The target is a DNA-deoxyinosine glycosylase from Bacillota.

Target sequence: MYDTTSLQQFTALEPIVFENSTVLFLVSMPSVKSEEHKMYFGDPANHFWPVLGAIYNMPYASDEEKLAICQTHGIAIWSVVKSCLRHMSREDTMRDIVLNDINGFLQAHPSIQKIICVSHGAQRLLNESNFMENIPVEYVPSPSGADLDYESVDRLAPRYKEALENE

Starting minibinder sequence: NPLTPREQEWVRKMTEIRDNSKDAKTREYAQKFLDRFAKQRAMPPNDPKADSEYAILMEMFENILERYKKKDGIQ

Co-folded model of the target and the binder:
């Protein structure tokens, strides 16, 4: 079989989190572009930040503006995978997977009362991670454009707003 | 370049969905997957845009498959 020489070590970004964070968005693992930009959902084509900007009527052009949205509205962002070997952003090539300690993170940040997974991969990995905290876990369509029912900010924003506001 | 086993399964399954789903939108999405995958394969091999497209295709596959199962009543 080919070509384990194309696998490279990836380590996930540090969490975005604030003392007032109430909601945790989880990705499975940041893409190569997010790693290059040093920011979650860092690909300019990704709709995550435009969706939050539309919901909260806030600018999102810079990393500082993105962090301001999160701080103002109590949003944390992290990944389920801590590190792995993989080929580029290809999740099916992941080997030597080490998971972040989500249970410990929630214990350290008790203001977080809800998890929102932004992909099937994130939800699957969370379910496999011995996640034991008793808080709601919700799913929203991927902001990447991969869900053809939800390709645009206009389609995504109501779903994200509902998940953010749902009690 | 030959398709990997995973990519062969992608093409096989999306062709099945395109040709057999009872839901017109699901058939349309399966064809969109196939067209987008063909475009991704035509990109330069180490282009980061090609990698981004591949990651999107992986998510599209799962979303279309889930839609197919729900709409067509398949386990």
């Amino acid at each position: 079989m080919y070509d384990t020489t194309s696998l490279q070590q990836f380590t996930a970004l540090e969490p975005i989190v604030f003392e007032n964070s109430t909601v945790l968005f989880l990705v499975s693992m940041p893409s190569v572009k997010s790693e290059e930009h040093k920011m979650y959902f860092g690909d300019p084509a990704n709709h995550f930040w435009p969706v939050l900007g539309a919901i909260y009527n806030m600018p999102y052009a810079s990393d500082e503006e993105k962090l301001a949205i999160c701080q103002t509205h109590g949003i944390a962002i992290w990944s389920v995978v801590k590190s792995c070997l993989r080929h580029m952003s290809r999740e099916d090539t992941m080997r030597d997977i080490v998971l972040n300690d989500i249970n410990g993170f929630l214990q350290a940040h008790p203001s977080i009362q809800k998890i929102i997974c932004v992909s099937h991969g994130a939800q699957r990995l969370l379910n496999e991670s011995n996640f034991m905290e008793n808080i709601p876990v919700e799913y929203v369509p991927s902001p990447s454009g991969a869900d053809l029912d939800y390709e645009s900010v206009d389609r995504l924003a109501p779903r994200y707003k509902e998940a953010l506001e749902n009690e | 370049n030959p398709l990997t086993p995973r990519e062969q399964e992608w093409v096989r399954k999306m062709t099945e969905i395109r040709d057999n789903s009872k839901d017109a939108k699901t058939r349309e999405y399966a064809q969109k997957f196939l067209d987008r995958f063909a475009k991704q394969r035509a990109m330069p091999p180490n282009d980061p845009k090609a990698d981004s497209e591949y990651a999107i295709l992986m998510e599209m596959f799962e979303n279309i498959l889930e839609r197919y199962k729900k709409k067509d009543g398949i386990q």

All structures and outcomes described here are computed predictions that no measurement has verified.

## Trial 1: E62Y

The E62Y variant shows improved predicted binding and becomes the incumbent, the best design so far. On the binder's third helix, E62 lies against target H120 and forms a salt bridge with target R124. Tyrosine keeps only the histidine contact, while binder E59 shifts from target S142 to H120. An aromatic neighbour may suit the histidine, though the E59 shift could also contribute.

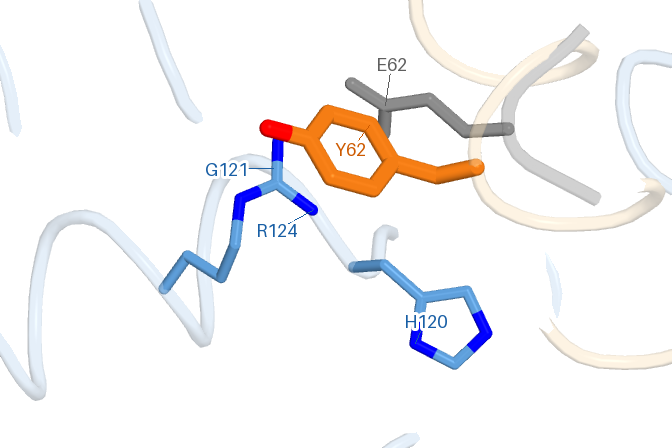
E62Y, with the old side chain gray, the new one orange, and target H120, G121 and R124 blue. The close-ups each come from a single predicted structure, whose polar contacts are dashed; the description keeps to bonds found in a majority of the models.

## Trial 2: R6Y

Upon R6Y, the complex is predicted to form less readily. In the first helix, tyrosine rests against target D92, which arginine only grazes. However, binder E59 loses its packing against target H120, which may outweigh the closer contact.

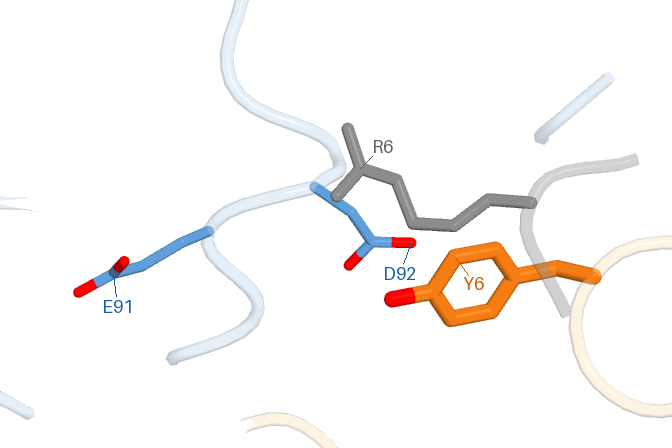
R6Y beside target E91 and D92.

## Trial 3: I56V

I56V is a predicted loss for binding. The third-helix isoleucine touches target S144 and A146, whereas the shorter valine reaches only A146. The extra reach seems to matter, since new hydrogen bonds to target S89 and D43 elsewhere do not compensate.

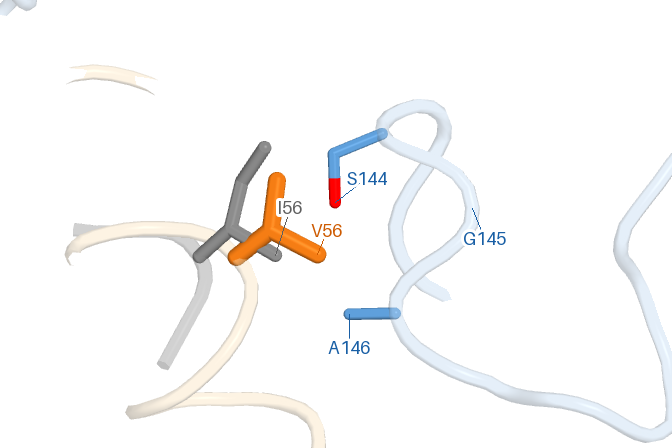
I56V beside target S144, G145 and A146.

## Trial 4: A55M

The A55M variant shows better modelled binding, and the swap is carried forward. Alanine at this third-helix position makes no lasting contact, but methionine reaches target M29 and S31, plausibly filling vacant space with its flexible, nonpolar chain. Binder E7 also gains a salt bridge with target R90, although binder R41 now brings a like charge near that arginine.

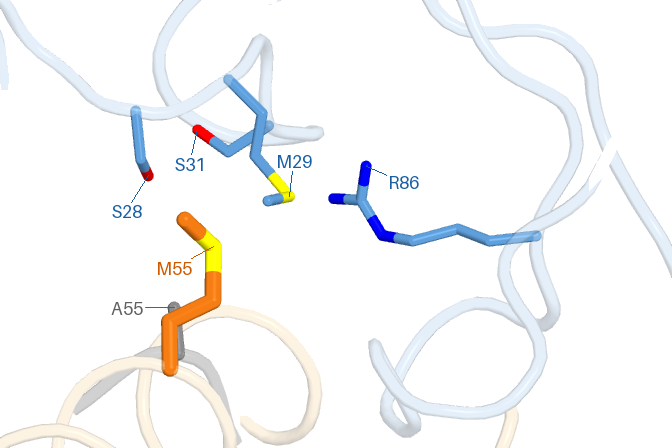
A55M with target S28, M29, S31 and R86.

## Trial 5: R41E

With R41E, the complex is expected to form less readily. This second-helix swap removes the positive charge near target R90, but the glutamate finds no stable partner. Binder R6 loses contact with target D92, and binder D51 with target V32, which may cost more than any relief of repulsion returns.

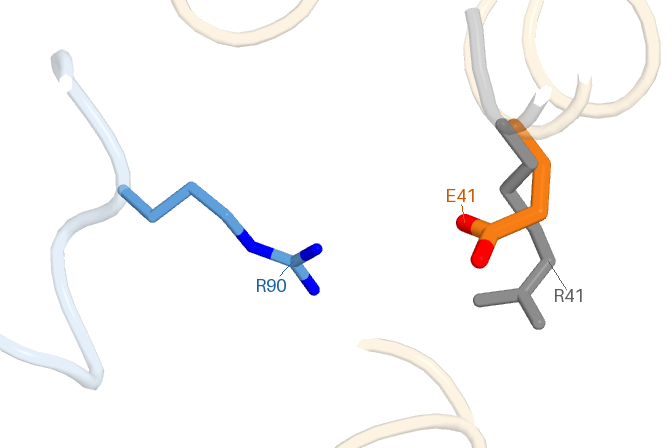
R41E with target R90.

## Trial 6: P2E

P2E is roughly binding-neutral in the model, and the incumbent stands. Proline and glutamate alike only brush target R90 from this loop position. Binder R41 no longer sits near R90, without evident benefit.

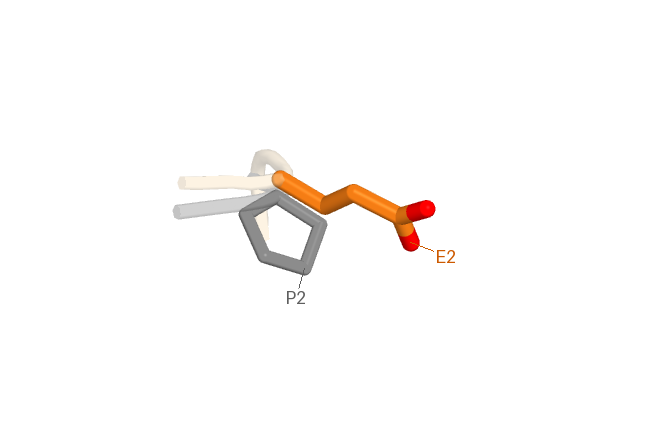
P2E, with no target residue near enough to be drawn.

## Trial 7: N1Q, R6Q, N46T, E53Q

The variant carrying N1Q, R6Q, N46T and E53Q shows reduced predicted binding. Binder Q6 replaces packing against target D92 with a hydrogen bond. Loop positions 1 and 46 lose faint contacts with target R90 and M88, respectively, and position 53 in the third helix remains unengaged. The binder also shifts, breaking the hydrogen bond from its T4 to target D92, so no single swap can be blamed.

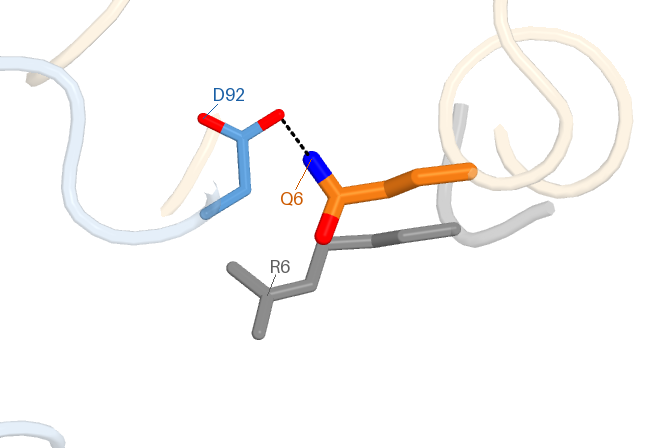
R6Q beside target D92.

## Trial 8: E7Y, Q40E, E59Q, Y62Q

Upon E7Y, Q40E, E59Q and Y62Q, the modelled complex forms far less readily. Binder position 7 loses its salt bridge to target R90, position 40 its hydrogen bond to the target S89 backbone, and position 62 its contact with target H120. Binder Q59 retains target A146 but lacks glutamate's hydrogen bonds to the H120 and G121 backbone. The binder moves and finds other salt bridges, apparently too little to offset losses across all three helices.

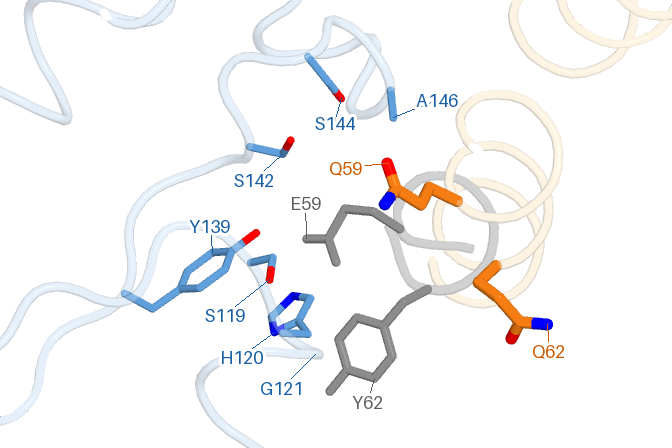
E59Q and Y62Q among target residues including H120, G121 and A146.

## Trial 9: R6D, Y29F, Y62A, N63D

Together, R6D, Y29F, Y62A and N63D are a large predicted loss for binding. The variant cannot be placed reliably, so only the old contacts offer clues. Phenylalanine lacks the hydroxyl available to binder Y29 for hydrogen bonding with target L148 and D149, and A62 lacks the ring that meets target H120. Aspartates at positions 6 and 63 might also be repelled by target D92 and D147.

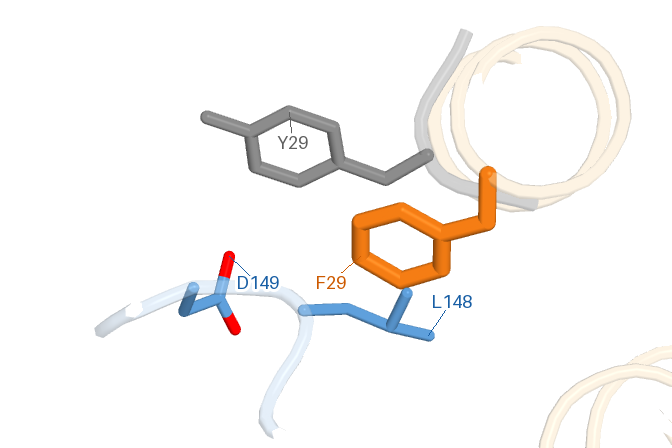
Y29F with target L148 and D149.

## Trial 10: N1Q, R6Y, Q40Y, M58N

The variant combining N1Q, R6Y, Q40Y and M58N shows improved computed binding and becomes the incumbent. In the second helix, Y40 hydrogen-bonds to target R90 instead of the S89 backbone. In the third, N58 hydrogen-bonds to target E91, where methionine merely rests against it. Such polar contacts plausibly suit this charged patch. Binder Y6 keeps contact with target D92, while Q1 has no steady partner.

The binder also repositions, bringing its Y54 against target D92 and separating its E7 from target R90. No swap can be credited individually, and R6Y alone is unfavourable in the earlier background of trial 2.

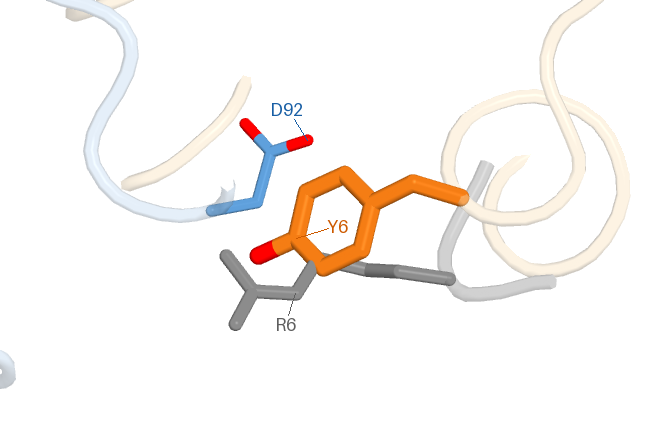
R6Y beside target D92.

## Trial 11: S52D

Upon S52D, the complex is predicted to form much less readily. The third-helix serine only skims target K33 and D43. Aspartate makes a salt bridge with the lysine but also sits close to the like-charged D43. Repulsion, perhaps with the cost of stripping water from a charge, probably outweighs the pairing.

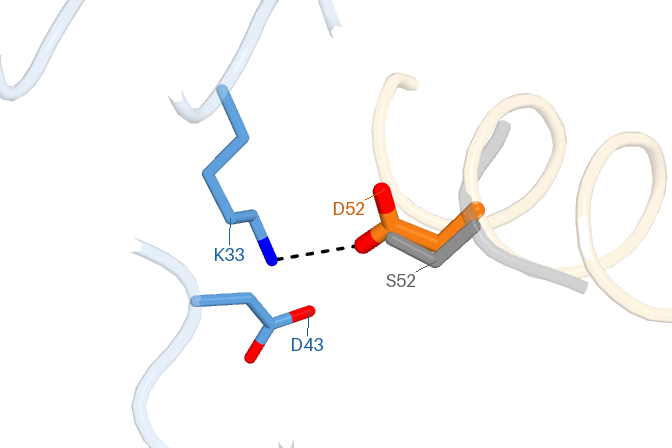
S52D with target K33 and D43.

## Trial 12: E59L

E59L is a large loss for modelled binding. Binder E59 nestles among target S119, H120, S142 and A146, hydrogen-bonding to the H120 backbone and to Y139. Leucine retains only A146, and binder Y62 also loses target H120. This isolated swap suggests that the site needs hydrogen-bond acceptors, which a hydrocarbon side chain cannot supply.

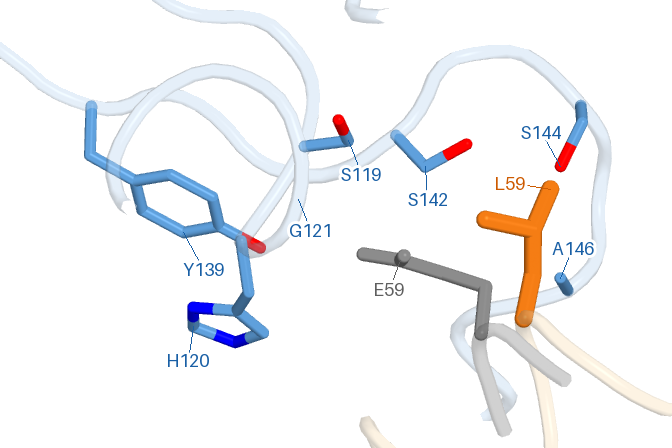
E59L among target residues including S119, H120, Y139, S142 and A146.

## Trial 13: D51Q, I56T, E59S, Y62L

The variant with D51Q, I56T, E59S and Y62L shows sharply reduced predicted binding. No trustworthy bound arrangement emerges. In the incumbent, D51 holds target M88 and S89, I56 meets target A146, and E59 and Y62 converge on target H120. Disturbing so much of the third helix together probably undermines its grip, though the individual effects cannot be separated.

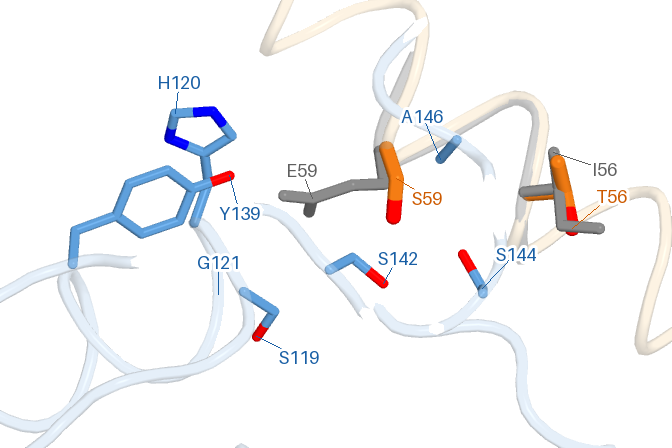
E59S and I56T, with the variant laid onto the incumbent's pose, near target H120, Y139, S144 and A146.

## Trial 14: K32I, Y40A, I56W, N58R

With K32I, Y40A, I56W and N58R, the complex is expected to form far less readily. Binder I32 still touches target L148, W56 spreads across target S144 to A146, and R58 forms a salt bridge with target E91. Against this, A40 loses the hydrogen bond to target R90, and the binder shifts, parting its Y54 from target D92. The larger side chains may gain local contacts at the expense of overall fit.

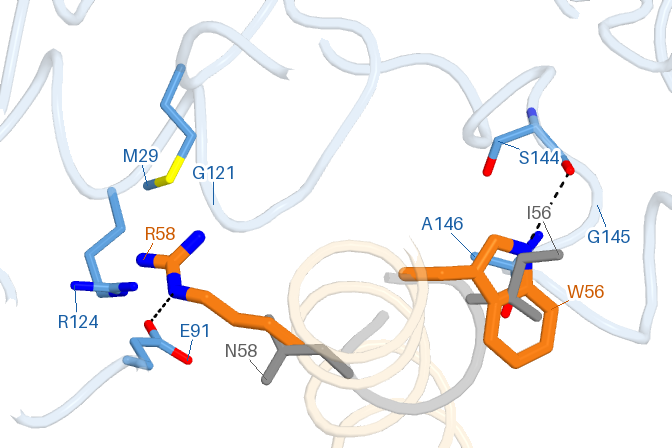
I56W and N58R with target residues including E91, S144, G145 and A146.

## Trial 15: S52Q, I56E, E59Q, N63D

The combination of S52Q, I56E, E59Q and N63D is a heavy predicted loss for binding. Its placement is too uncertain for contacts to be read. Judging from the incumbent, E56 puts a charge against nonpolar target A146, and D63 puts an acid beside target D147. Binder Q59 may also disturb the hydrogen bonds to target H120 and Y139, while Q52 adds bulk near target K33 and D43.

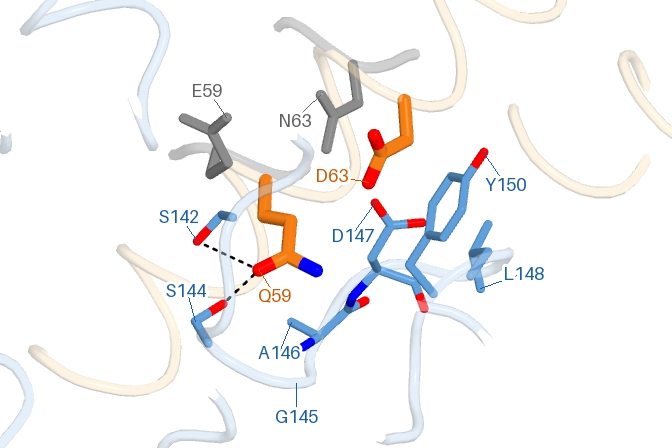
E59Q and N63D with target residues including S142, A146 and D147.

## What the target wants from a binder

The best design overall is that of trial 10, which carries N1Q, R6Y, Q40Y, A55M, M58N and E62Y. It is predicted to bind far better than the starting design, with a confidently modelled interface.

Final sequence: QPLTPYEQEWVRKMTEIRDNSKDAKTREYAQKFLDRFAKYRAMPPNDPKADSEYMILNEMFYNILERYKKKDGIQ

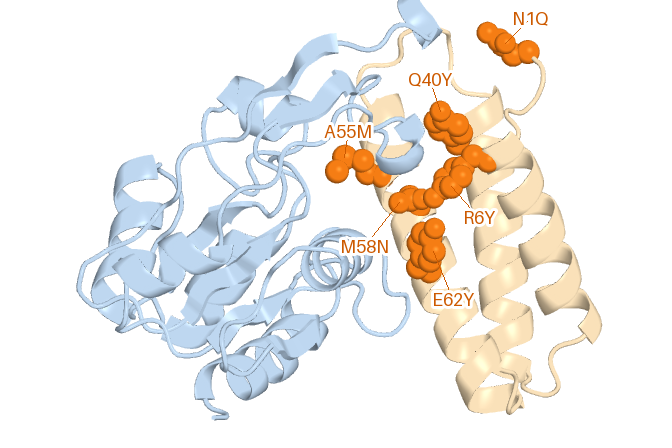
The final complex, with the target pale blue, the binder pale orange, and side chains that differ from the start as orange spheres.

The predictions favour an interface carried by the binder's third helix. Single swaps support glutamate at 59 for hydrogen bonds to target H120 and Y139, tyrosine at 62 against H120, methionine at 55 near target S31, and isoleucine over valine at 56 against target A146.

Other preferences are less certain because they rest on contacts and combined swaps. Binder D51, Y40, Y54 and N58 offer hydrogen bonds to the target stretch from S89 to D92, with binder Y6 alongside. Binder N63 bonds to target H120 and Y139. Target L148 receives packing from binder Y29, K32 and M60, while target D149 takes a hydrogen bond from binder Y29 and a salt bridge from binder R67.

The predictions disfavour aspartate at 52, leucine at 59 and glutamate at 41, and every combination that replaces E59 or introduces N63D fares much worse. An added salt bridge does not by itself ensure better predicted binding, which appears to depend on neighbouring charges and on preserving the surrounding contacts.